# Exploring an antibody interface with a PqqD family protein

The target is a PqqD family protein from Microbacterium, possibly a single domain of it. The binder is an antibody Fv with a heavy and a light chain.

Target sequence: MSIGVAPSVGVEIADDAVYAAALPDGPIIVLRDSAQLIWQEAVGRERDQAIAAIAGLTGEAEGAISGPFHAFVDELVALGLLRED

Starting design: VH: QVQLVQSGGEVKKPGASVKVSCKASGYTFSTAFVSWVRQAPGQGLEWMGWIIEKLRTTNYEQKFQGRVTMTTDTSTGTAYMELRSLTSDDTAVYYCARDDEGEIGIDYLGNYGVWGQGTTVTVSS VL: DIQLTQSPDSLAVSLGERATINCKSSQSLSYSSPGKYFLAWYQQKPGQPPKLLIYWASTRQSGVPDRFSGSGSGTDFTLTISSLQAEDVAVYYCQQALDQTLTFGGGTKVDIK

Here is the predicted structure of the unmutated complex.
């Protein structure tokens, strides 16, 4: 199952943050630092592929990334900002 | 640890304007929302609006539309709220607020974990 | 706009007893299903800014004592203080964050009986 931006969610990616909003009047979040990295590597990938990409970029072990990664995706799906197909 | 430090109290006459500042202190410079909330004496909390500083996007409560301007100065980490055409009904404590910074770096609109100390604005003839 | 109605306006509770505060919204505070309910609770003591207690209806803010809990779903939400302490005397506000026009309830004053 691939991670994607949920329907009717607007995204703007800036140098120092990702801005995501459920349109037209839904929740808005700002993602910085680790959250920005996770979003940018997750969208368009399956969870395992995203974890591997983050591990490659950061030098961290996949085992150390897996828990926080899954929590992040689960939370943003619950907020209606991400979905998995 | 983020703190929000607001400008000092002000006394204004009806018809004047007031501009309240809200500066993030500590090591954190915000790229997130800054919201403004006021409280008249003995009354509840009233949301006035917010600004997303990097996107230069604002949203004002309808009753303030046309009278309020919210801005930021990213070089100083300072947000401003200007309220024009003051009446005695505008006498209140004015707060800035935002989400606190989480370990992972997510800021949610409307989760006001950090508040300024408040700025008392008194409008009297 | 989404309107929030708190009840009661005030209550007095004996030290160590349970305090219950209700907040009713004019519409559901869930954006998605299943999903989060965008309802927060704040505590405000005289001369102080509000302090966030609970967000997303039931998630306790860091540093908030376990005696504070939030519950509810849809349009009906509750803040519970399981064992009222002297330092809990304050006004409590609910606040919705579902839409981008953030609304507060009218407040509930809690005193020790």
């Amino acid at each position: 199952m691939s991670i994607g931006v949920a329907p009717s969610v607007g995204v703007e990616i800036a140098d120092d943050a990702v801005y995501a909003a459920a349109l037209p009047d839904g929740p808005i979040i700002v993602l910085r630092d680790s959250a920005q990295l996770i979003w940018q590597e997750a969208v368009g990938r399956e969870r395992d592929q995203a974890i591997a990409a983050i591990a490659g970029l950061t030098g961290e072990a996949e085992g150390a990334i897996s828990g926080p990664f899954h929590a992040f995706v689960d939370e943003l799906v619950a907020l209606g900002l991400l979905r998995e197909d | 640890q983020v703190q929000l430090v607001q400008s000092g109290g002000e006394v204004k006459k009806p018809g004047a304007s007031v501009k309240v500042s809200c500066k993030a202190s500590g090591y954190t410079f915000s790229t997130a929302f800054v919201s403004w909330v006021r409280q008249a004496p003995g009354q509840g909390l009233e949301w006035m609006g917010w600004i997303i500083e990097k996107l230069r996007t604002t949203n004002y409560e309808q009753k303030f539309q046309g009278r309020v301007t919210m801005t930021t100065d990213t070089s100083t980490g300072t947000a401003y709220m200007e309220l024009r055409s003051l009446t005695s009904d505008d006498t209140a404590v004015y707060y800035c607020a935002r989400d606190d910074e989480g370990e992972i770096g997510i800021d949610y609109l409307g989760n006001y974990g950090v508040w300024g100390q408040g700025t008392t604005v008194t409008v009297s003839s | 706009d989404i309107q929030l109605t708190q009840s009661p306006d005030s209550l007095a509770v004996s030290l160590g007893e349970r305090a219950t505060i209700n907040c009713k919204s004019s519409q559901s505070l869930s954006y998605s299903s299943p999903g989060k309910y965008f309802l927060a609770w704040y505590q405000q003591k005289p001369g102080q800014p509000p302090k966030l207690l609970i967000y997303w209806a039931s998630t306790r803010q860091s540093g908030v004592p376990d005696r504070f809990s939030g519950s509810g779903s849809g349009t009906d939400f509750t803040l519970t203080i399981s064992s009222l302490q002297a330092e809990d005397v304050a006004v409590y506000y609910c606040q919705q964050a579902l839409d981008q026009t953030l609304t507060f309830g009218g407040g509930t004053k809690v005193d020790i009986k």

Numbering runs sequentially along each chain. The site on the target includes a strand from Ile29 to Leu31, its flanking loops, neighbouring strand residues such as Tyr19, and a helix face from Phe72 to Leu79. All structures and binding outcomes here are computational estimates, not measurements. Each trial is compared with the working design, the best so far.

## The heavy loops and the helix face

Q: Trial 1 makes heavy p.Ile52Leu/p.Lys54Ile/p.Arg98Trp/p.Ile106Val. Ile52 touches target Tyr19, Lys54 pairs with target Asp16, Arg98 lies near target Arg32, and Ile106 contacts target Leu31, Ala35 and Phe72. What happens?

A: Predicted affinity falls sharply. Leu52 adds target Val30 and Trp98 removes a charge repulsion, but Ile54 gives up the salt bridge and Val106 loses target Ala35. The losses may outweigh the gains, though no swap is isolated.

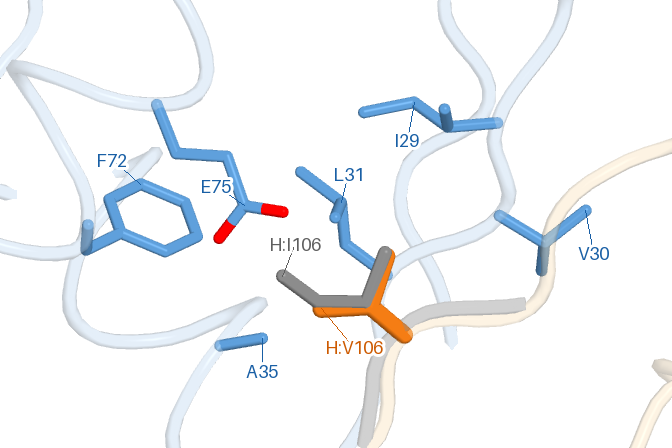
Heavy p.Ile106Val near target Leu31, Ala35 and Phe72, with the old side chain gray, the new one orange and target residues blue. Each close-up shows one of several predicted models, with close polar atoms joined by dashes; only those that persist from model to model count as bonds in the text.

Q: In trial 2, light Trp56 rests against target Glu75 and Leu79. How does p.Trp56Arg fare?

A: Predicted binding is weaker. Arginine forms a salt bridge with target Glu75, which probably cannot repay the loss of the ring's broad packing surface.

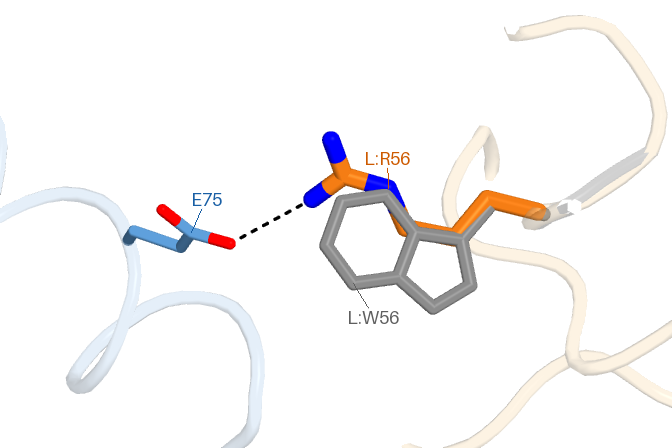
Light p.Trp56Arg beside target Glu75.

Q: Light Pro34, in CDR-L1, only grazes target Ala78. What does p.Pro34Ser do in trial 3?

A: Predicted affinity holds steady, and the swap is not kept. Serine makes a backbone hydrogen bond with target Ala78 and nestles against it and Leu79, without evident benefit.

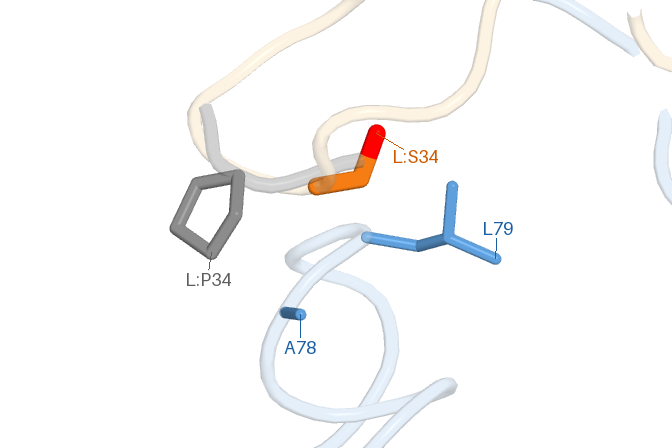
Light p.Pro34Ser beside target Ala78 and Leu79.

## CDR-H3 and the target's loops

Q: Trial 4 tries heavy p.Gly102Ser, where glycine has no lasting target contact. Does a small side chain matter?

A: Predicted binding is essentially unchanged. The new residue's backbone hydrogen-bonds to target Arg32, apparently adding little.

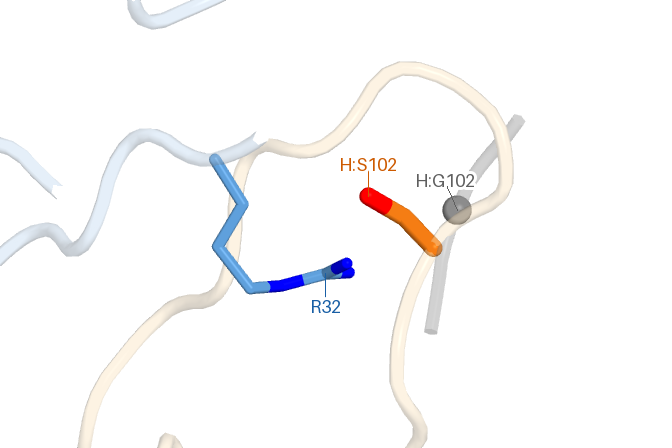
Heavy p.Gly102Ser beside target Arg32.

Q: Trial 5 combines heavy p.Asp99Asn with light p.Gly35Asn/p.Asp99Ser/p.Gln100Arg. Heavy Asp99 is clear of the target, while light Gly35 and Asp99 skim target Ala78 and Asp25, respectively. Light Gln100 touches target Asp25 and Ile28 and hydrogen-bonds to the Gly26 backbone. What follows?

A: Predicted affinity rises, and all four swaps enter the working design. Arg100 keeps glutamine's contacts, while the other three make no steady ones. Removing an acid and adding a base near target Asp25 may help, but the credit belongs to the group.

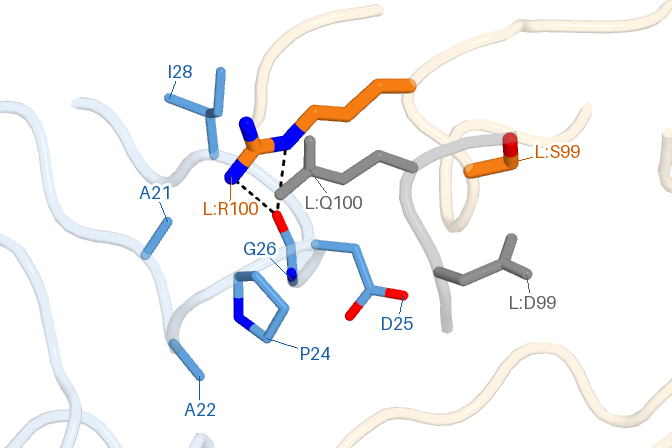
Light p.Asp99Ser/p.Gln100Arg near target Pro24, Asp25, Gly26 and Ile28.

Q: Heavy Tyr108 now only brushes target Ile28 and Ile29. What comes of p.Tyr108Phe in trial 6?

A: The swap is predicted to strengthen binding and is carried forward. Phenylalanine also touches lightly, but heavy Glu103 gains a hydrogen bond to target Ser34. Dropping the hydroxyl may let CDR-H3 settle better against this greasy strand.

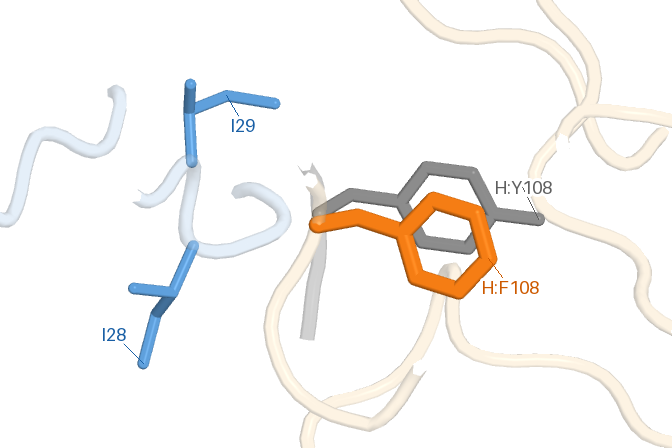
Heavy p.Tyr108Phe beside target Ile28 and Ile29.

## The heavy chain around Tyr19 and Ser34

Q: Heavy Phe33 initially lay against target Ile28 and Val30 but now lacks steady contact. How does p.Phe33Gly do in trial 7?

A: Predicted affinity drops steeply. Glycine makes no contact, and heavy Glu103 loses its bond to target Ser34. The ring may brace neighbouring loops.

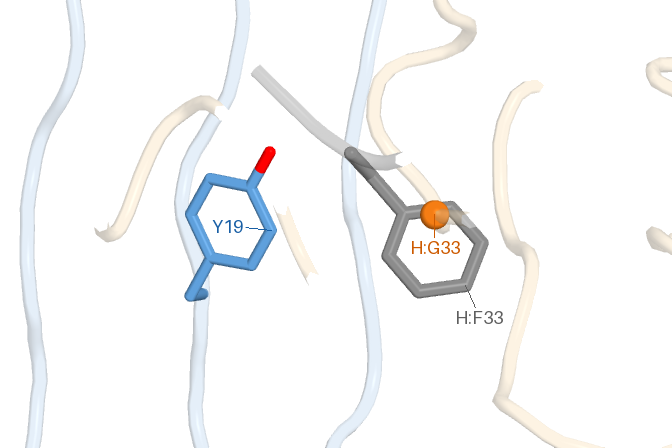
Heavy p.Phe33Gly near target Tyr19.

Q: Trial 8 applies heavy p.Tyr27Ala to a CDR-H1 residue that stands apart from the target. What is the effect?

A: Predicted binding is much weaker. Alanine also stays clear, yet the same bond to target Ser34 disappears. Tyrosine probably supports the loop's shape.

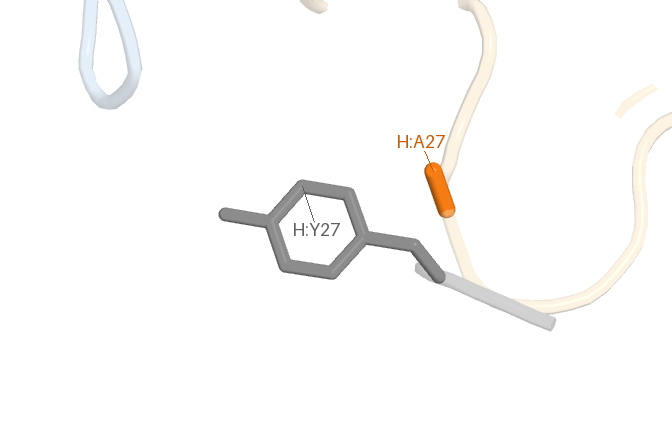
Heavy p.Tyr27Ala, with no target residue close enough to draw.

Q: Heavy Lys54 currently touches target Ala14 and pairs with target Asp15. Trial 9 keeps the charge with p.Lys54Arg. What results?

A: Predicted affinity falls a long way. Arginine adds target Tyr19 and pairs with Asp16 instead, while CDR-H3 loses its Ser34 bond and Asp107's packing against target Val30. The bulkier group may tug the heavy chain out of position.

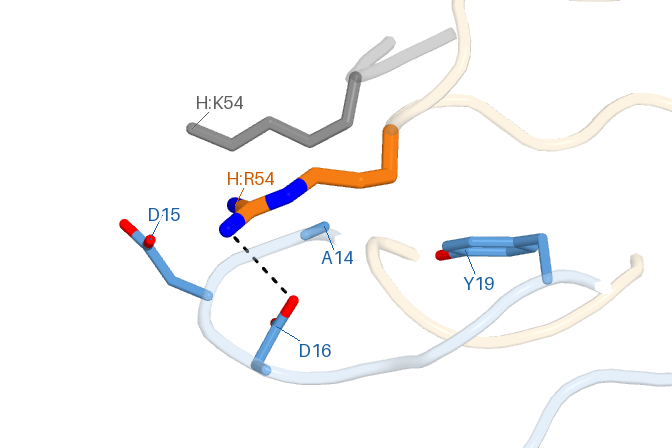
Heavy p.Lys54Arg among target Ala14, Asp15, Asp16 and Tyr19.

Q: Heavy Asn111, in CDR-H3, has no regular partner on the target. What does p.Asn111Ile bring in trial 10?

A: It is predicted to weaken binding. Isoleucine finds no partner either, while heavy Ile106 loses target Phe72 and the Ser34 bond goes. A branched, nonpolar residue may distort the loop.

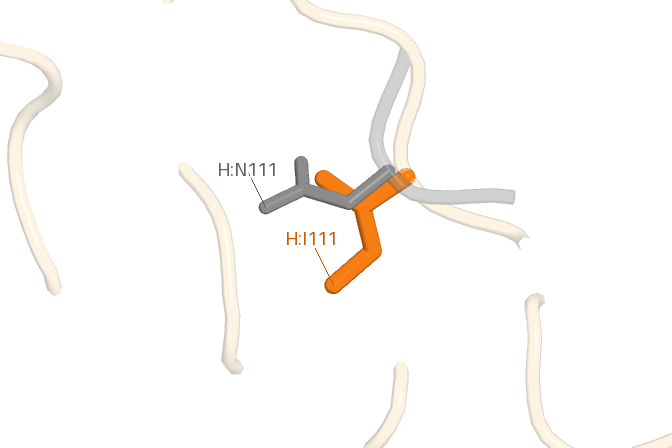
Heavy p.Asn111Ile, with no target residue near enough to show.

Q: Trial 11 shortens heavy Ile52, which leans on target Tyr19, with p.Ile52Val. How does it compare?

A: Predicted affinity stays about level, so isoleucine remains. Valine scarcely reaches the target ring, suggesting that this contact contributes little.

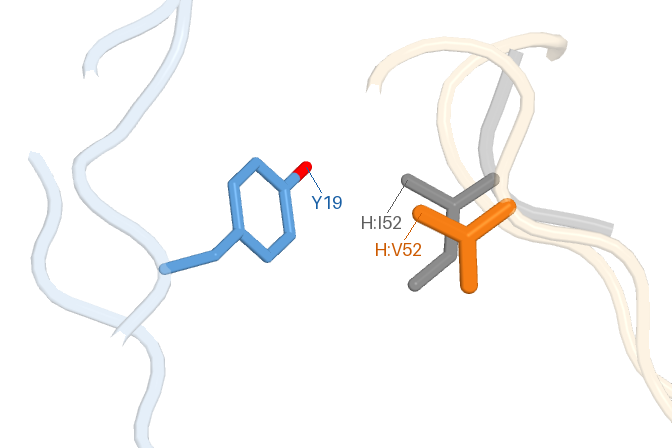
Heavy p.Ile52Val beside target Tyr19.

Q: Heavy Glu103 hydrogen-bonds to target Ser34 but lies against the similarly charged Asp33. What does p.Glu103Ser do in trial 12?

A: Predicted binding is far weaker. Serine only grazes target Asp33 and misses Ser34. Glutamate's reach and hydrogen bonding seem to outweigh the repulsion.

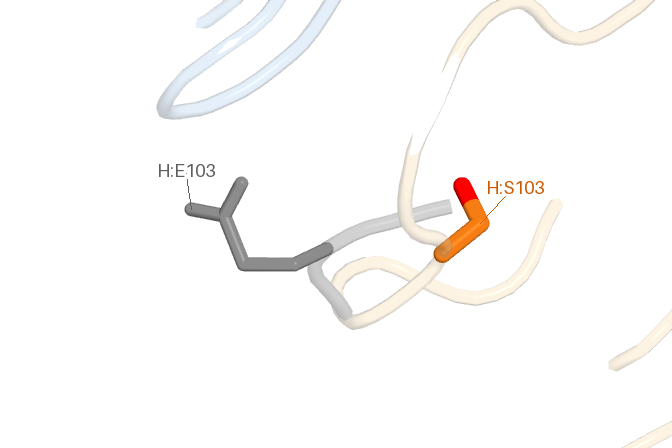
Heavy p.Glu103Ser, with no target residue within drawing range.

## The hydrophobic patch and surrounding loops

Q: Trial 13 joins heavy p.Ile106Asp/p.Leu109His to light p.Ser32Gly/p.Tyr37Gln. Ile106 contacts target Leu31, Phe72, Glu75 and Leu76, and Leu109 covers target Ile28 and Val30. Ser32 touches target Leu79, while Tyr37 has no steady contact. What happens?

A: Predicted affinity plunges, and the binder shifts. Asp106 loses the patch, His109 keeps a backbone bond with target Ile28 but packs against Pro27 instead, and Gly32 barely reaches the helix. A charge facing the greasy patch is one plausible cause among four swaps.

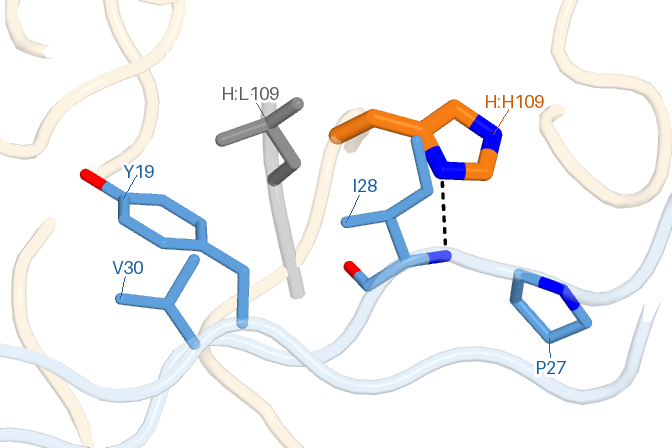
Heavy p.Leu109His near target Pro27, Ile28 and Val30.

Q: Trial 14 makes heavy p.Gly105Tyr/p.Ile106Val and light p.Tyr31Phe/p.Ser33Ile. Gly105 skims target Val30 and Ala35, beside Ile106 on its patch. Tyr31 covers target Ala22, Gly26 and Pro27, and Ser33 shares a backbone bond with target Ala78. How does this set fare?

A: Predicted binding weakens greatly. Phe31 keeps its contacts and Tyr105 meets target Asp33, but Val106 loses target Leu76 and Ile33 loses the backbone bond. Either loss could contribute.

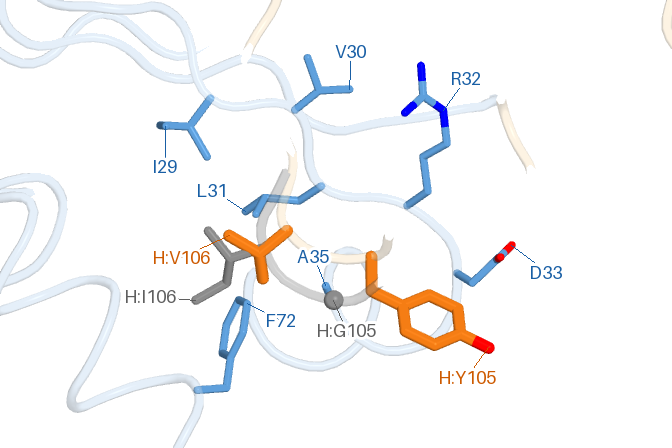
Heavy p.Gly105Tyr/p.Ile106Val near target Leu31, Asp33, Ala35 and Phe72.

Q: Heavy Phe29, in CDR-H1, does not engage the target. What follows p.Phe29Trp in trial 15?

A: Predicted affinity falls heavily. Tryptophan gains no contact, and the bond to target Ser34 vanishes. The larger ring may disturb packing beneath the loop.

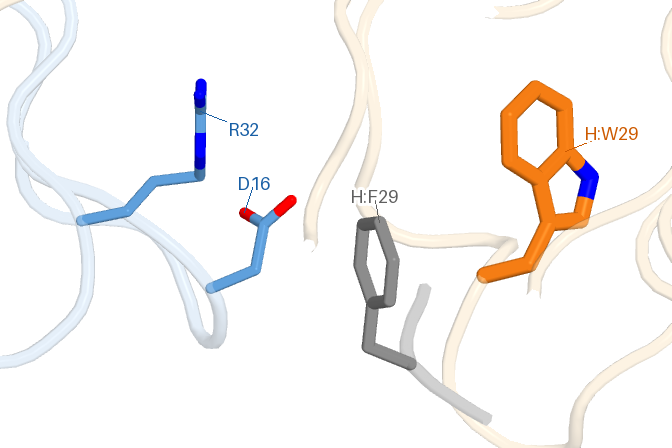
Heavy p.Phe29Trp near target Asp16 and Arg32.

Q: Trial 16 revisits heavy Glu103, the partner of target Asp33 and Ser34. How does p.Glu103Leu do?

A: Predicted binding is weaker. Leucine just brushes target Arg32 and has no side-chain group for hydrogen bonding. As with serine, losing target Ser34 is a likely cost.

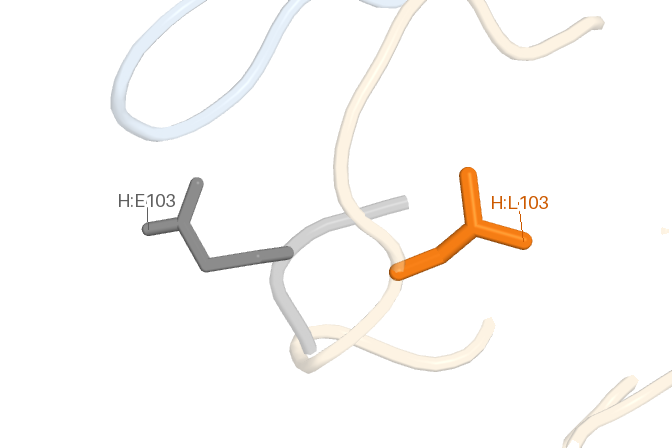
Heavy p.Glu103Leu, with no target residue close enough to appear.

Q: Trial 17 combines heavy p.Ala32Tyr/p.Ile106Gln with light p.Phe38Ile/p.Arg100Met. Ala32 grazes target Asp16 and Tyr19, and Ile106 occupies its patch. Phe38 covers target Pro27 and Ile29, while Arg100 holds target Asp25, Gly26 and Ile28. What is the result?

A: The set is predicted to weaken binding severely, and the binder moves. Tyr32 reaches target Arg32, but Gln106 retains only Phe72, Ile38 hardly touches Pro27, and Met100 keeps only Ile28. These scattered losses probably add up.

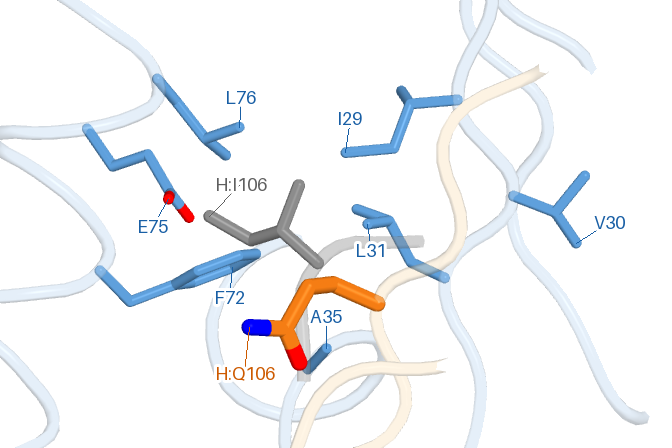
Heavy p.Ile106Gln near target Leu31, Phe72, Glu75 and Leu76.

Q: Trial 18 repeats light p.Pro34Ser in the current working design, where proline has no steady target contact. What happens here?

A: Predicted affinity rises, and the swap is kept. Serine again engages target Ala78 and Leu79, and now also hydrogen-bonds to Glu75. Light Ser32 and Ser33 add bonds to the target Ala78 backbone. Unlike proline, serine offers a backbone NH and a hydroxyl, whose value seems to depend on the swaps adopted since trial 3.

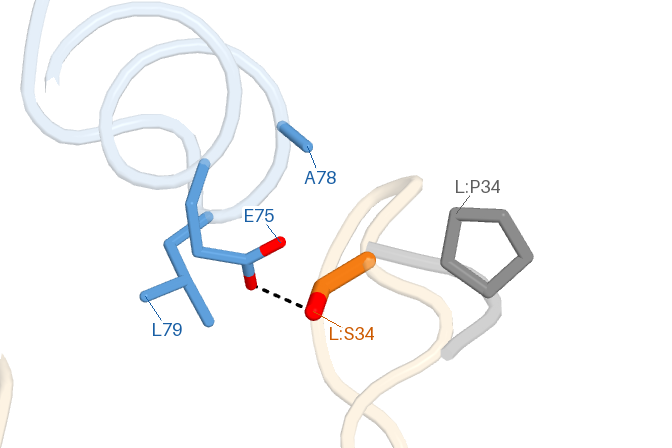
Light p.Pro34Ser beside target Glu75, Ala78 and Leu79.

## What the target wants

The best design carries heavy p.Asp99Asn/p.Tyr108Phe and light p.Pro34Ser/p.Gly35Asn/p.Asp99Ser/p.Gln100Arg. Its predicted binding is far stronger than that of the starting design.

Final design: VH: QVQLVQSGGEVKKPGASVKVSCKASGYTFSTAFVSWVRQAPGQGLEWMGWIIEKLRTTNYEQKFQGRVTMTTDTSTGTAYMELRSLTSDDTAVYYCARNDEGEIGIDFLGNYGVWGQGTTVTVSS VL: DIQLTQSPDSLAVSLGERATINCKSSQSLSYSSSNKYFLAWYQQKPGQPPKLLIYWASTRQSGVPDRFSGSGSGTDFTLTISSLQAEDVAVYYCQQALSRTLTFGGGTKVDIK

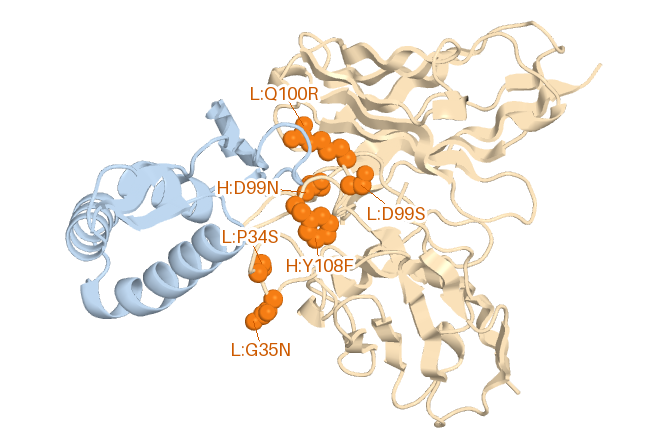
The final complex, with the target pale blue, the binder pale orange and changed side chains as orange spheres.

The predictions favor a CDR-H3 that pairs with the target strand through the backbones of heavy Asp107 and Leu109. Heavy Ile106 supplies nonpolar bulk for target Leu31, Phe72 and Leu76, although its replacements appear only in combinations. Heavy 103 does best as glutamate, reaching target Ser34, and heavy 108 prefers phenylalanine to tyrosine.

On the light chain, the models favor serines at 32 to 34 for hydrogen bonding to the target helix near Ala78. Aromatic rings at light 31, 38 and 56 cover target Pro27 and Ile29, and light Arg100 meets the target's Asp25 loop.

The predictions argue against trading light Trp56 for a salt bridge, enlarging heavy Lys54, or making heavy Asn111 greasy. They also favor preserving heavy Tyr27, Phe29 and Phe33, which appear to support the interface even without steady target contact.